The binder covers a surface of an NAD(P)-dependent oxidoreductase from Chitinophaga that includes a helix rich in aromatic residues, an exposed strand edge and a lysine at the start of another helix. The starting design is a 72-residue minibinder.

Target sequence: MKPYTTIALLGGTGKSGQYLVQQLLQQHFAIRMLIRQEYPPAPTITVVQGDARDLNAVRQLVKGADAVISTIGQRGNDLPIFSTATANVIQAMQEEGIRRYILTTGLSVNTMTDQKSPWVAQATDWMYTHYPQTTSDKQHEYELLRNSSLDWTLIRLPLIELTHEAPAVISSLTDCPGNKISATSLGKFLTMQLNDQQFYHSAPFIANAESLSTP

Starting binder: MEKIIKKDEISDDGKRFYEYDFSDEFGKIILQFLRLFKMNAKRFYFNDDDIIVFIDSDGNVIEIVIDFLISN

Modelled complex:
Amino acid sequence: MKPYTTIALLGGTGKSGQYLVQQLLQQHFAIRMLIRQEYPPAPTITVVQGDARDLNAVRQLVKGADAVISTIGQRGNDLPIFSTATANVIQAMQEEGIRRYILTTGLSVNTMTDQKSPWVAQATDWMYTHYPQTTSDKQHEYELLRNSSLDWTLIRLPLIELTHEAPAVISSLTDCPGNKISATSLGKFLTMQLNDQQFYHSAPFIANAESLSTP
Amino acid sequence: MEKIIKKDEISDDGKRFYEYDFSDEFGKIILQFLRLFKMNAKRFYFNDDDIIVFIDSDGNVIEIVIDFLISN
């Protein structure tokens, strides 16, 4: 018997998030999905209309869920969303007594266990140079998670390739092991984290195995 | 580096492409980003769905999600 049957989802209408929705449905999870706009009804998807920056919308999303997964992204010129959304999720989850929070971020987040290779360090510096507010906000999100009581896992991603190919995934707590990950591999990995305690309170990098030799 | 002029193209799968001029500031930022990931694009395009589509040195069409790079 699976310990989780209903998943609250942020970012499920995004390009990578749709691959996660497919994986969750194939494995018979019920989904509560936060969407800003109207969405067609489906028997196994409950739509919660609202914005992740609205605490009351996030409260409605989380109510009735066993775990939360977020693949939320930020559009180019939008105000940063990451720490605000995660602060709301943490608060709503604590109110409902729900503990499992799985979410994604980019390579720029730094942890004390990092041994970033030169290219990962350069990608981090690139993000601070070109998107300083967004990058600082992602770092702030990590600090909020560290200070929370949740069973959180923050997955740090390289480039996401939109493909139905699903090569094997490699993970590391110290450095990114490759330059890209399949959206299908990502969806499968996120779903597996629901029942895996290996990465509680940690921020693994993941990538597809075939990327190990770069640069 | 070959200069690419923005234009409206439809690929074999029906997607629309906007080739970017590598000489403009945004194009240079995208090229630098791809090179950090060891992706030597021969050409690249945006489509309207915040996806960079590029052709690698072997001629493969690769679609990458770039949420934070969408302009407009």

The binder's first helix lies across target W119, W126 and L159, while its third strand pairs with the backbone of target I160 and L162, near target K15. Every structure and effect described here comes from a prediction, with nothing measured in a lab. Each mutant is made from the best binder so far, called the reference, and compared with it.

## Mutant 1

I64->L with D67->I leaves predicted binding unchanged, and neither is kept. In the third strand, leucine rests against target L159 and E161 just as isoleucine does. Loop residue 67 trades glancing contact with target G73, Q74 and R75 for packing on target I160, with no evident net benefit.

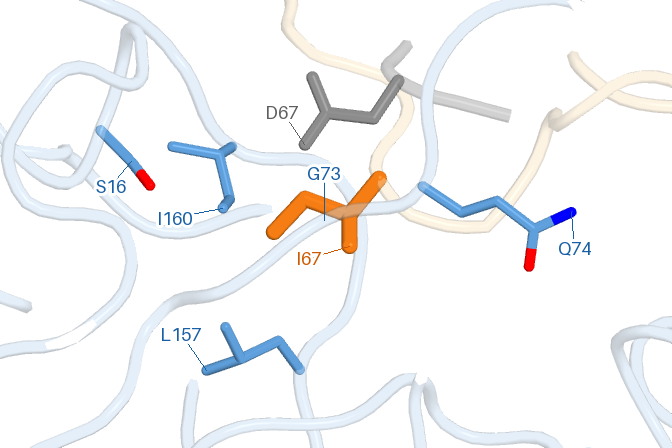
D67->I is shown with the old side chain in gray, the new one in orange, and target residues including Q74 and I160 in blue. Dashes in these pictures mark polar contacts in a single prediction; the text counts only contacts that most of the models share.

## Mutant 2

With Q32->L and I51->W, computed binding goes down. In the reference, helix residue Q32 hydrogen-bonds to target W126, and I51 in the second strand sits against target K15 and L162. The mutant cannot be placed reliably, so its contacts are unknown. Leucine lacks glutamine's polar group and tryptophan may be too bulky, so either could be responsible.

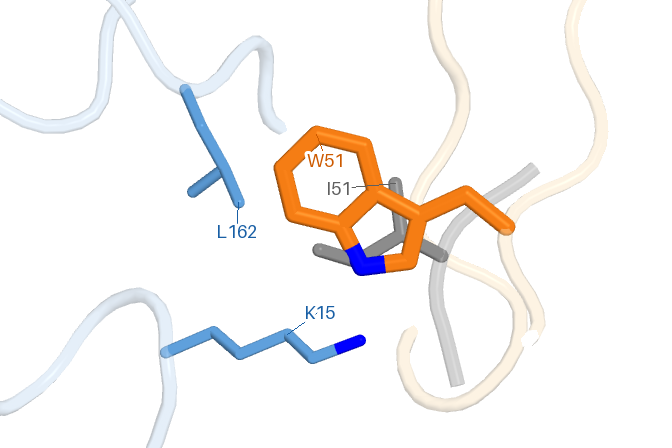
I51->W appears beside target K15 and L162.

## Mutant 3

Combining I51->F, D67->Y and F68->Q reduces predicted binding. No dependable complex emerges, but the old contacts offer possible reasons. Glutamine replaces a loop ring that packs against target M127, and an aromatic residue again has to fit beside target K15 and L162. The part played by tyrosine 67 cannot be separated out.

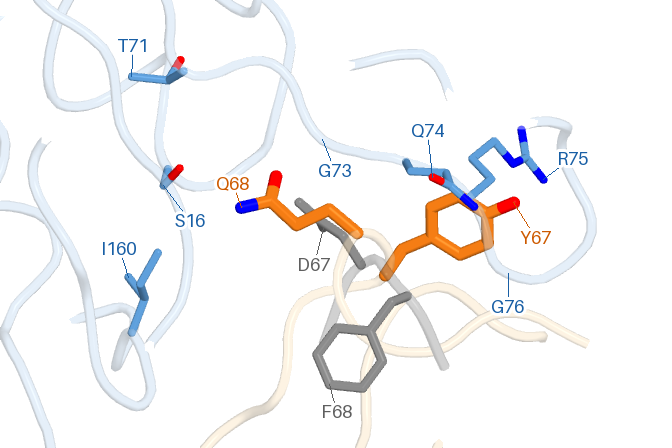
F68->Q and D67->Y are overlaid on the reference pose near target Q74, R75, G76 and I160.

## Mutant 4

L36->F, F37->L and D50->G make the design less likely to bind, by the model, and leave its placement uncertain. In the reference helix, L36 meets target Q122 and W126, while F37 nestles among target L107, W119, P158 and L159. Enlarging the first and shortening the second may spoil that fit. Binder D50 has no stable contact to lose.

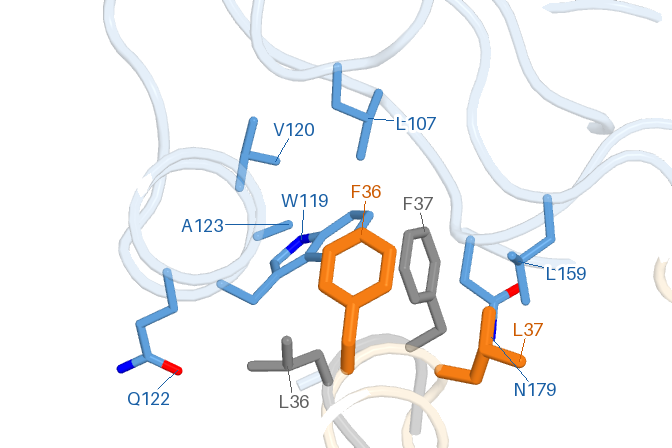
F37->L and L36->F are superimposed on the reference pose among target L107, W119, Q122 and L159.

## Mutant 5

Predicted affinity increases with F37->M and I62->M, and this mutant becomes the reference. M37 occupies the same hydrophobic pocket and keeps the backbone hydrogen bond to target N179, while strand residue 62 still lies against target E161. Nearby, binder K38 gains packing on target W119 and a backbone hydrogen bond to N179.

A long, flexible methionine may let the end of the helix settle better, although neither mutation is tested alone. The gain comes despite the loss of binder F33's contact with target L159 and binder D49's salt bridge to target K15.

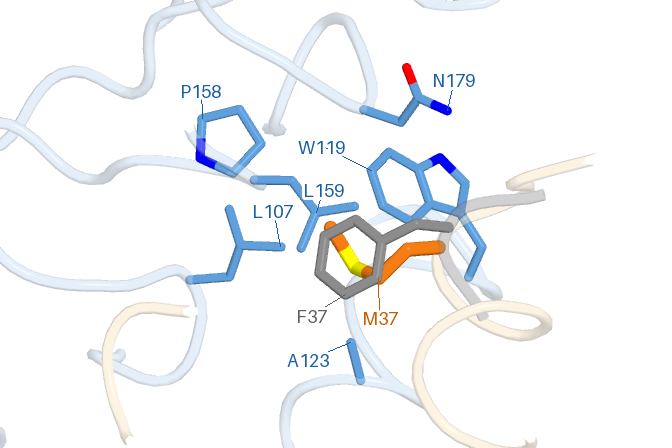
F37->M is surrounded by target L107, W119, P158, L159 and N179.

## Mutant 6

F26->W, I29->Y and N40->L together lower computed binding. Of these positions, only helix residue 29 is well engaged in the reference, against target W126 and H130. Two enlarged side chains on neighboring turns might crowd each other, or tyrosine's hydroxyl might fit poorly, but without a trustworthy structure the cause stays open.

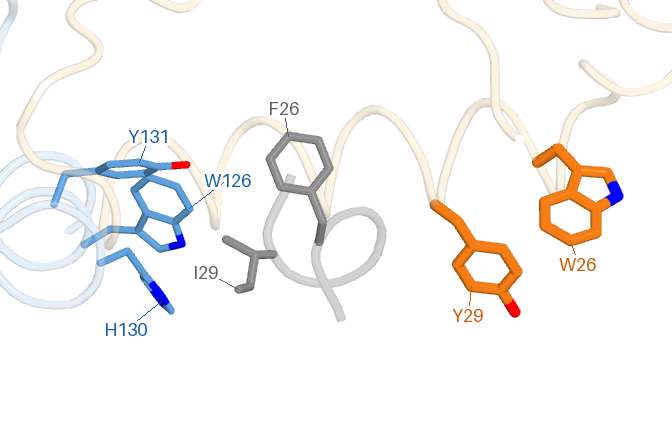
I29->Y and F26->W are laid onto the reference pose beside target W126, H130 and Y131.

## Mutant 7

After Q32->M and K38->V, predicted affinity decreases sharply, and the binder has no well-defined position. Methionine cannot reproduce glutamine's hydrogen bonding to target W126. Just past the helix, a short, branched valine may fail to reach target W119 or may disturb the backbone bond to target N179. Either change could account for the drop.

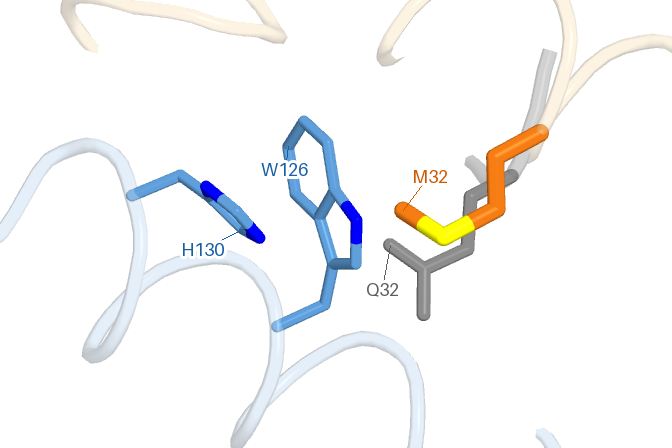
Q32->M is overlaid on the reference pose next to target W126 and H130.

## Mutant 8

F33->Y with L36->I improves predicted binding, and both are carried forward. Both helix positions keep their contact with target W126, residue 36 still meets target Q122, and each now reaches target A123. These conservative changes plausibly fill the space over the small alanine, though their individual shares are unknown.

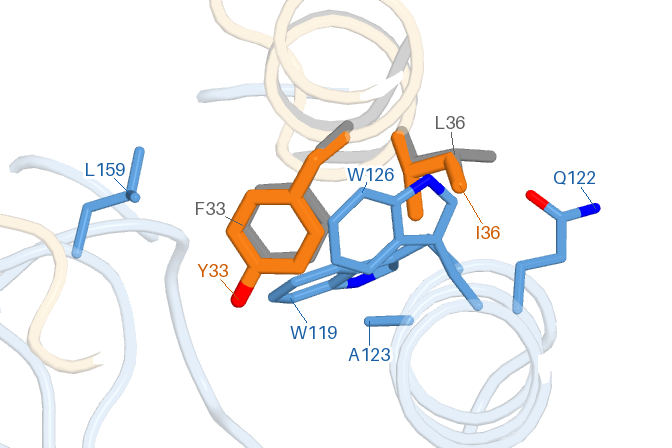
L36->I and F33->Y are shown with target Q122, A123 and W126.

## Mutant 9

Computed binding stays about level with E63->Q and D67->S, so the reference stands. Strand residue 63 bonds to target L162 through its backbone, which glutamine does equally well. Residue 67 gives up a backbone bond to target Q74 and a salt bridge to target K138, suggesting that these loop contacts contribute little here.

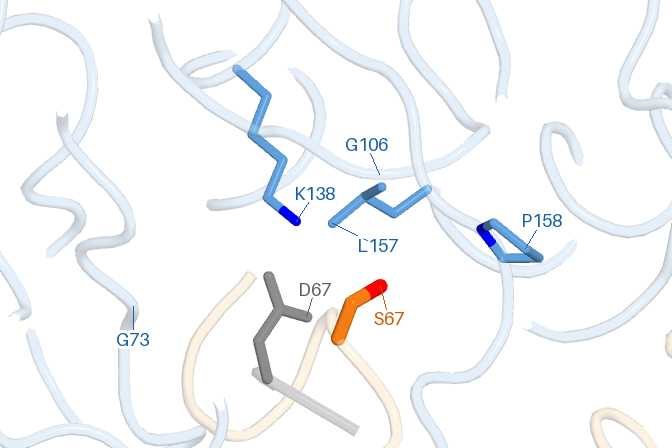
D67->S appears near target G106, K138, L157 and P158.

## Mutant 10

With I29->L, F54->V and N72->D, the design is more likely to bind, by the model, and becomes the reference. The contacts do not explain why. L29 still packs against target W126 and H130 but loses a backbone hydrogen bond to W126. Neither strand residue 54 nor terminal residue 72 touches the target consistently, before or after.

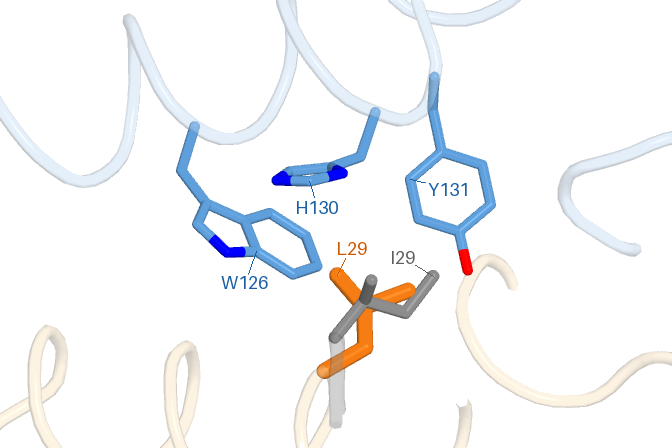
I29->L faces target W126, H130 and Y131.

## Mutant 11

Predicted binding is greatly reduced by M37->A and N40->R. The model finds no convincing arrangement, but alanine is probably too small for the pocket formed by target L107, W119, P158 and L159. Loop residue N40 has no regular partner on the target, making the emptied pocket the likelier cause, although the added positive charge may also matter.

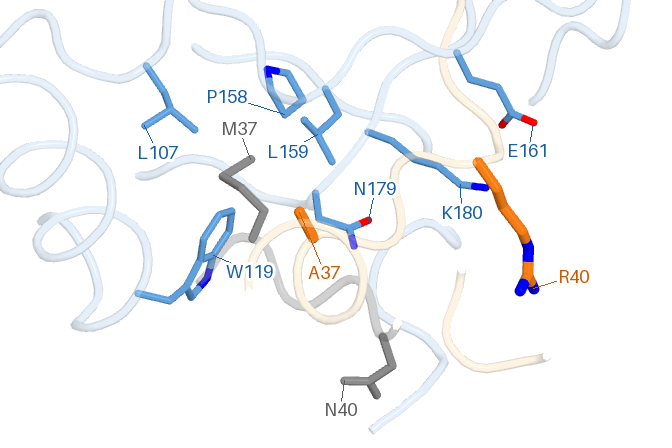
M37->A and N40->R are placed on the reference pose with target L107, W119, L159, E161 and K180.

## Mutant 12

L29->F, I64->L and I70->F raise computed binding, and all three are kept. F29 holds on to target W126 and H130 and extends to Y131, a good setting for an aromatic ring. L64 retains target E161 but loses L159, and F70 only grazes the target.

Elsewhere, binder F68 gains a backbone bond to target G76, while Q32 loses its hydrogen bond to target W126 and K38 its packing on target L212. Broader aromatic packing is a plausible explanation, but the loop could contribute too.

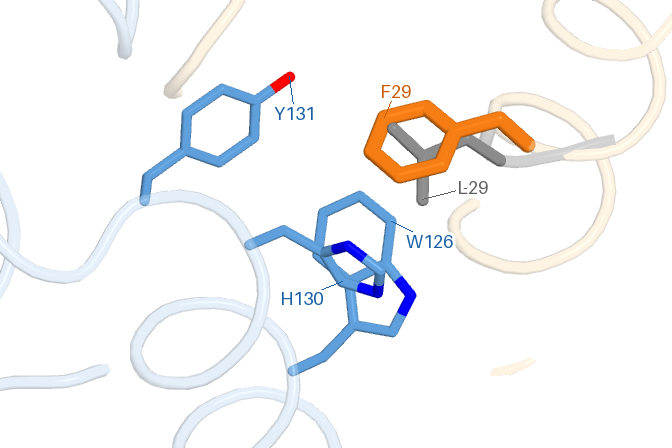
L29->F is drawn with target W126, H130 and Y131.

## Mutant 13

I36->S, I51->E and V65->E cause a large decrease in predicted affinity, with no reliable binding mode. Serine removes most of the side chain that covers target Q122, A123 and W126. The glutamates replace hydrophobic strand residues on target K15 and L162. Despite the nearby lysine, lost packing and neighboring negative charges may be too costly, and no single mutation can be blamed.

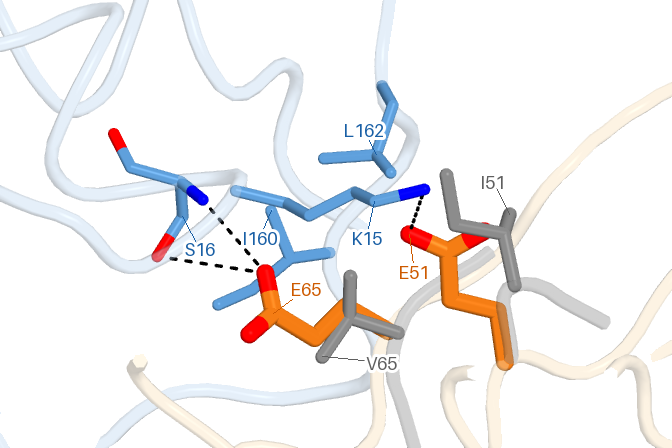
V65->E and I51->E are shown near target K15, S16, I160 and L162.

## Mutant 14

D50->G with V65->D improves predicted binding, giving a new reference. D65 preserves the backbone bond to target I160 and the packing on K15 and L162, and adds hydrogen bonds to the side chain and backbone of target S16. Binder D67 switches its salt bridge from target K138 to K15. Binder L69 gains contact with target W126, while F68 leaves target Y131.

Aspartate often suits the exposed backbone NH groups at the start of a helix, as around target S16. The earlier glutamate may have been too long, or undone by its companion mutations. Residue 50 only brushes target K15 in either form, though glycine could help indirectly.

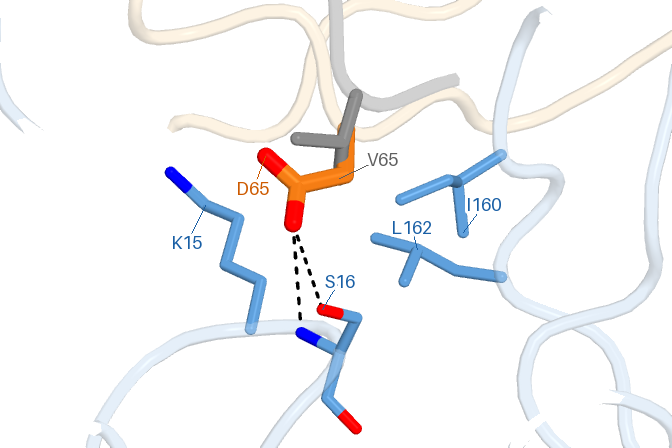
V65->D sits beside target K15, S16, I160 and L162.

## Mutant 15

Computed binding goes down with E63->K and S71->A, and neither is kept. K63 retains the backbone bond to target L162, and A71 still touches target N77. The differences lie elsewhere: binder D65 loses its hydrogen bonds to target S16, L34 leaves target L159, and D72 approaches the like-charged target D78. These shifts may outweigh the restored bond from binder Q32 to target W126.

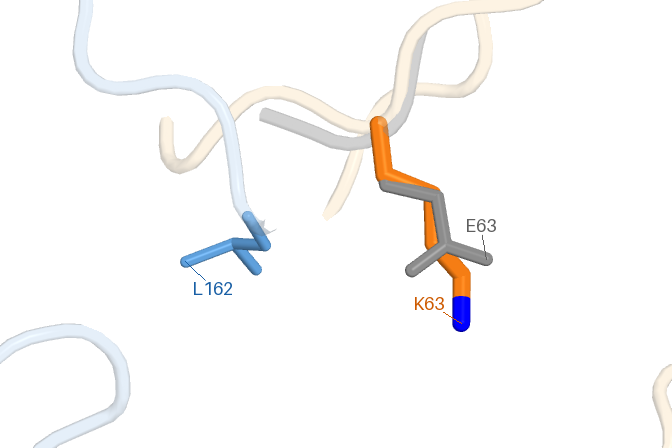
E63->K is shown next to target L162.

## The resulting design

Mutant 14 is the best overall, with predicted binding much improved over the start. It carries I29->F, F33->Y, L36->I, F37->M, D50->G, F54->V, I62->M, I64->L, V65->D, I70->F and N72->D.

Final binder: MEKIIKKDEISDDGKRFYEYDFSDEFGKFILQYLRIMKMNAKRFYFNDDGIIVVIDSDGNVMELDIDFLFSD

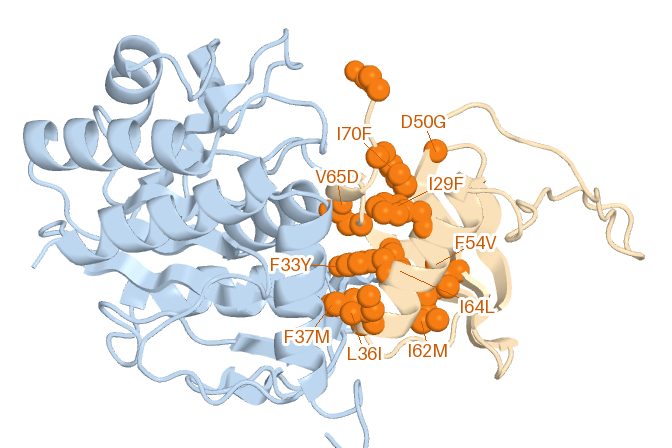
The final complex has the target in pale blue and the binder in pale orange, with side chains that differ from the start as orange spheres.

## What the target wants

The predictions favor a binder helix with closely fitted, largely hydrophobic side chains: aromatics at 29 and 33 against target W126, isoleucine at 36 over target A123, and methionine at 37 in the pocket beside target W119. Lysine at 38 also covers W119, and the backbones of 37 and 38 engage target N179.

They also favor strand pairing from binder 63 and 65 to target L162 and I160, supported by aliphatic side chains at 51, 62 and 64, with aspartate at 65 facing target S16. Binder 67 appears more tolerant, at least before D65 is present.

Changes to avoid, by the model, include a shorter side chain at 37, serine or phenylalanine at 36, valine at 38, aromatics or glutamate at 51, hydrophobic replacements for Q32, and lysine at 63. Every mutation comes in a combination, so these single-position preferences remain inferences.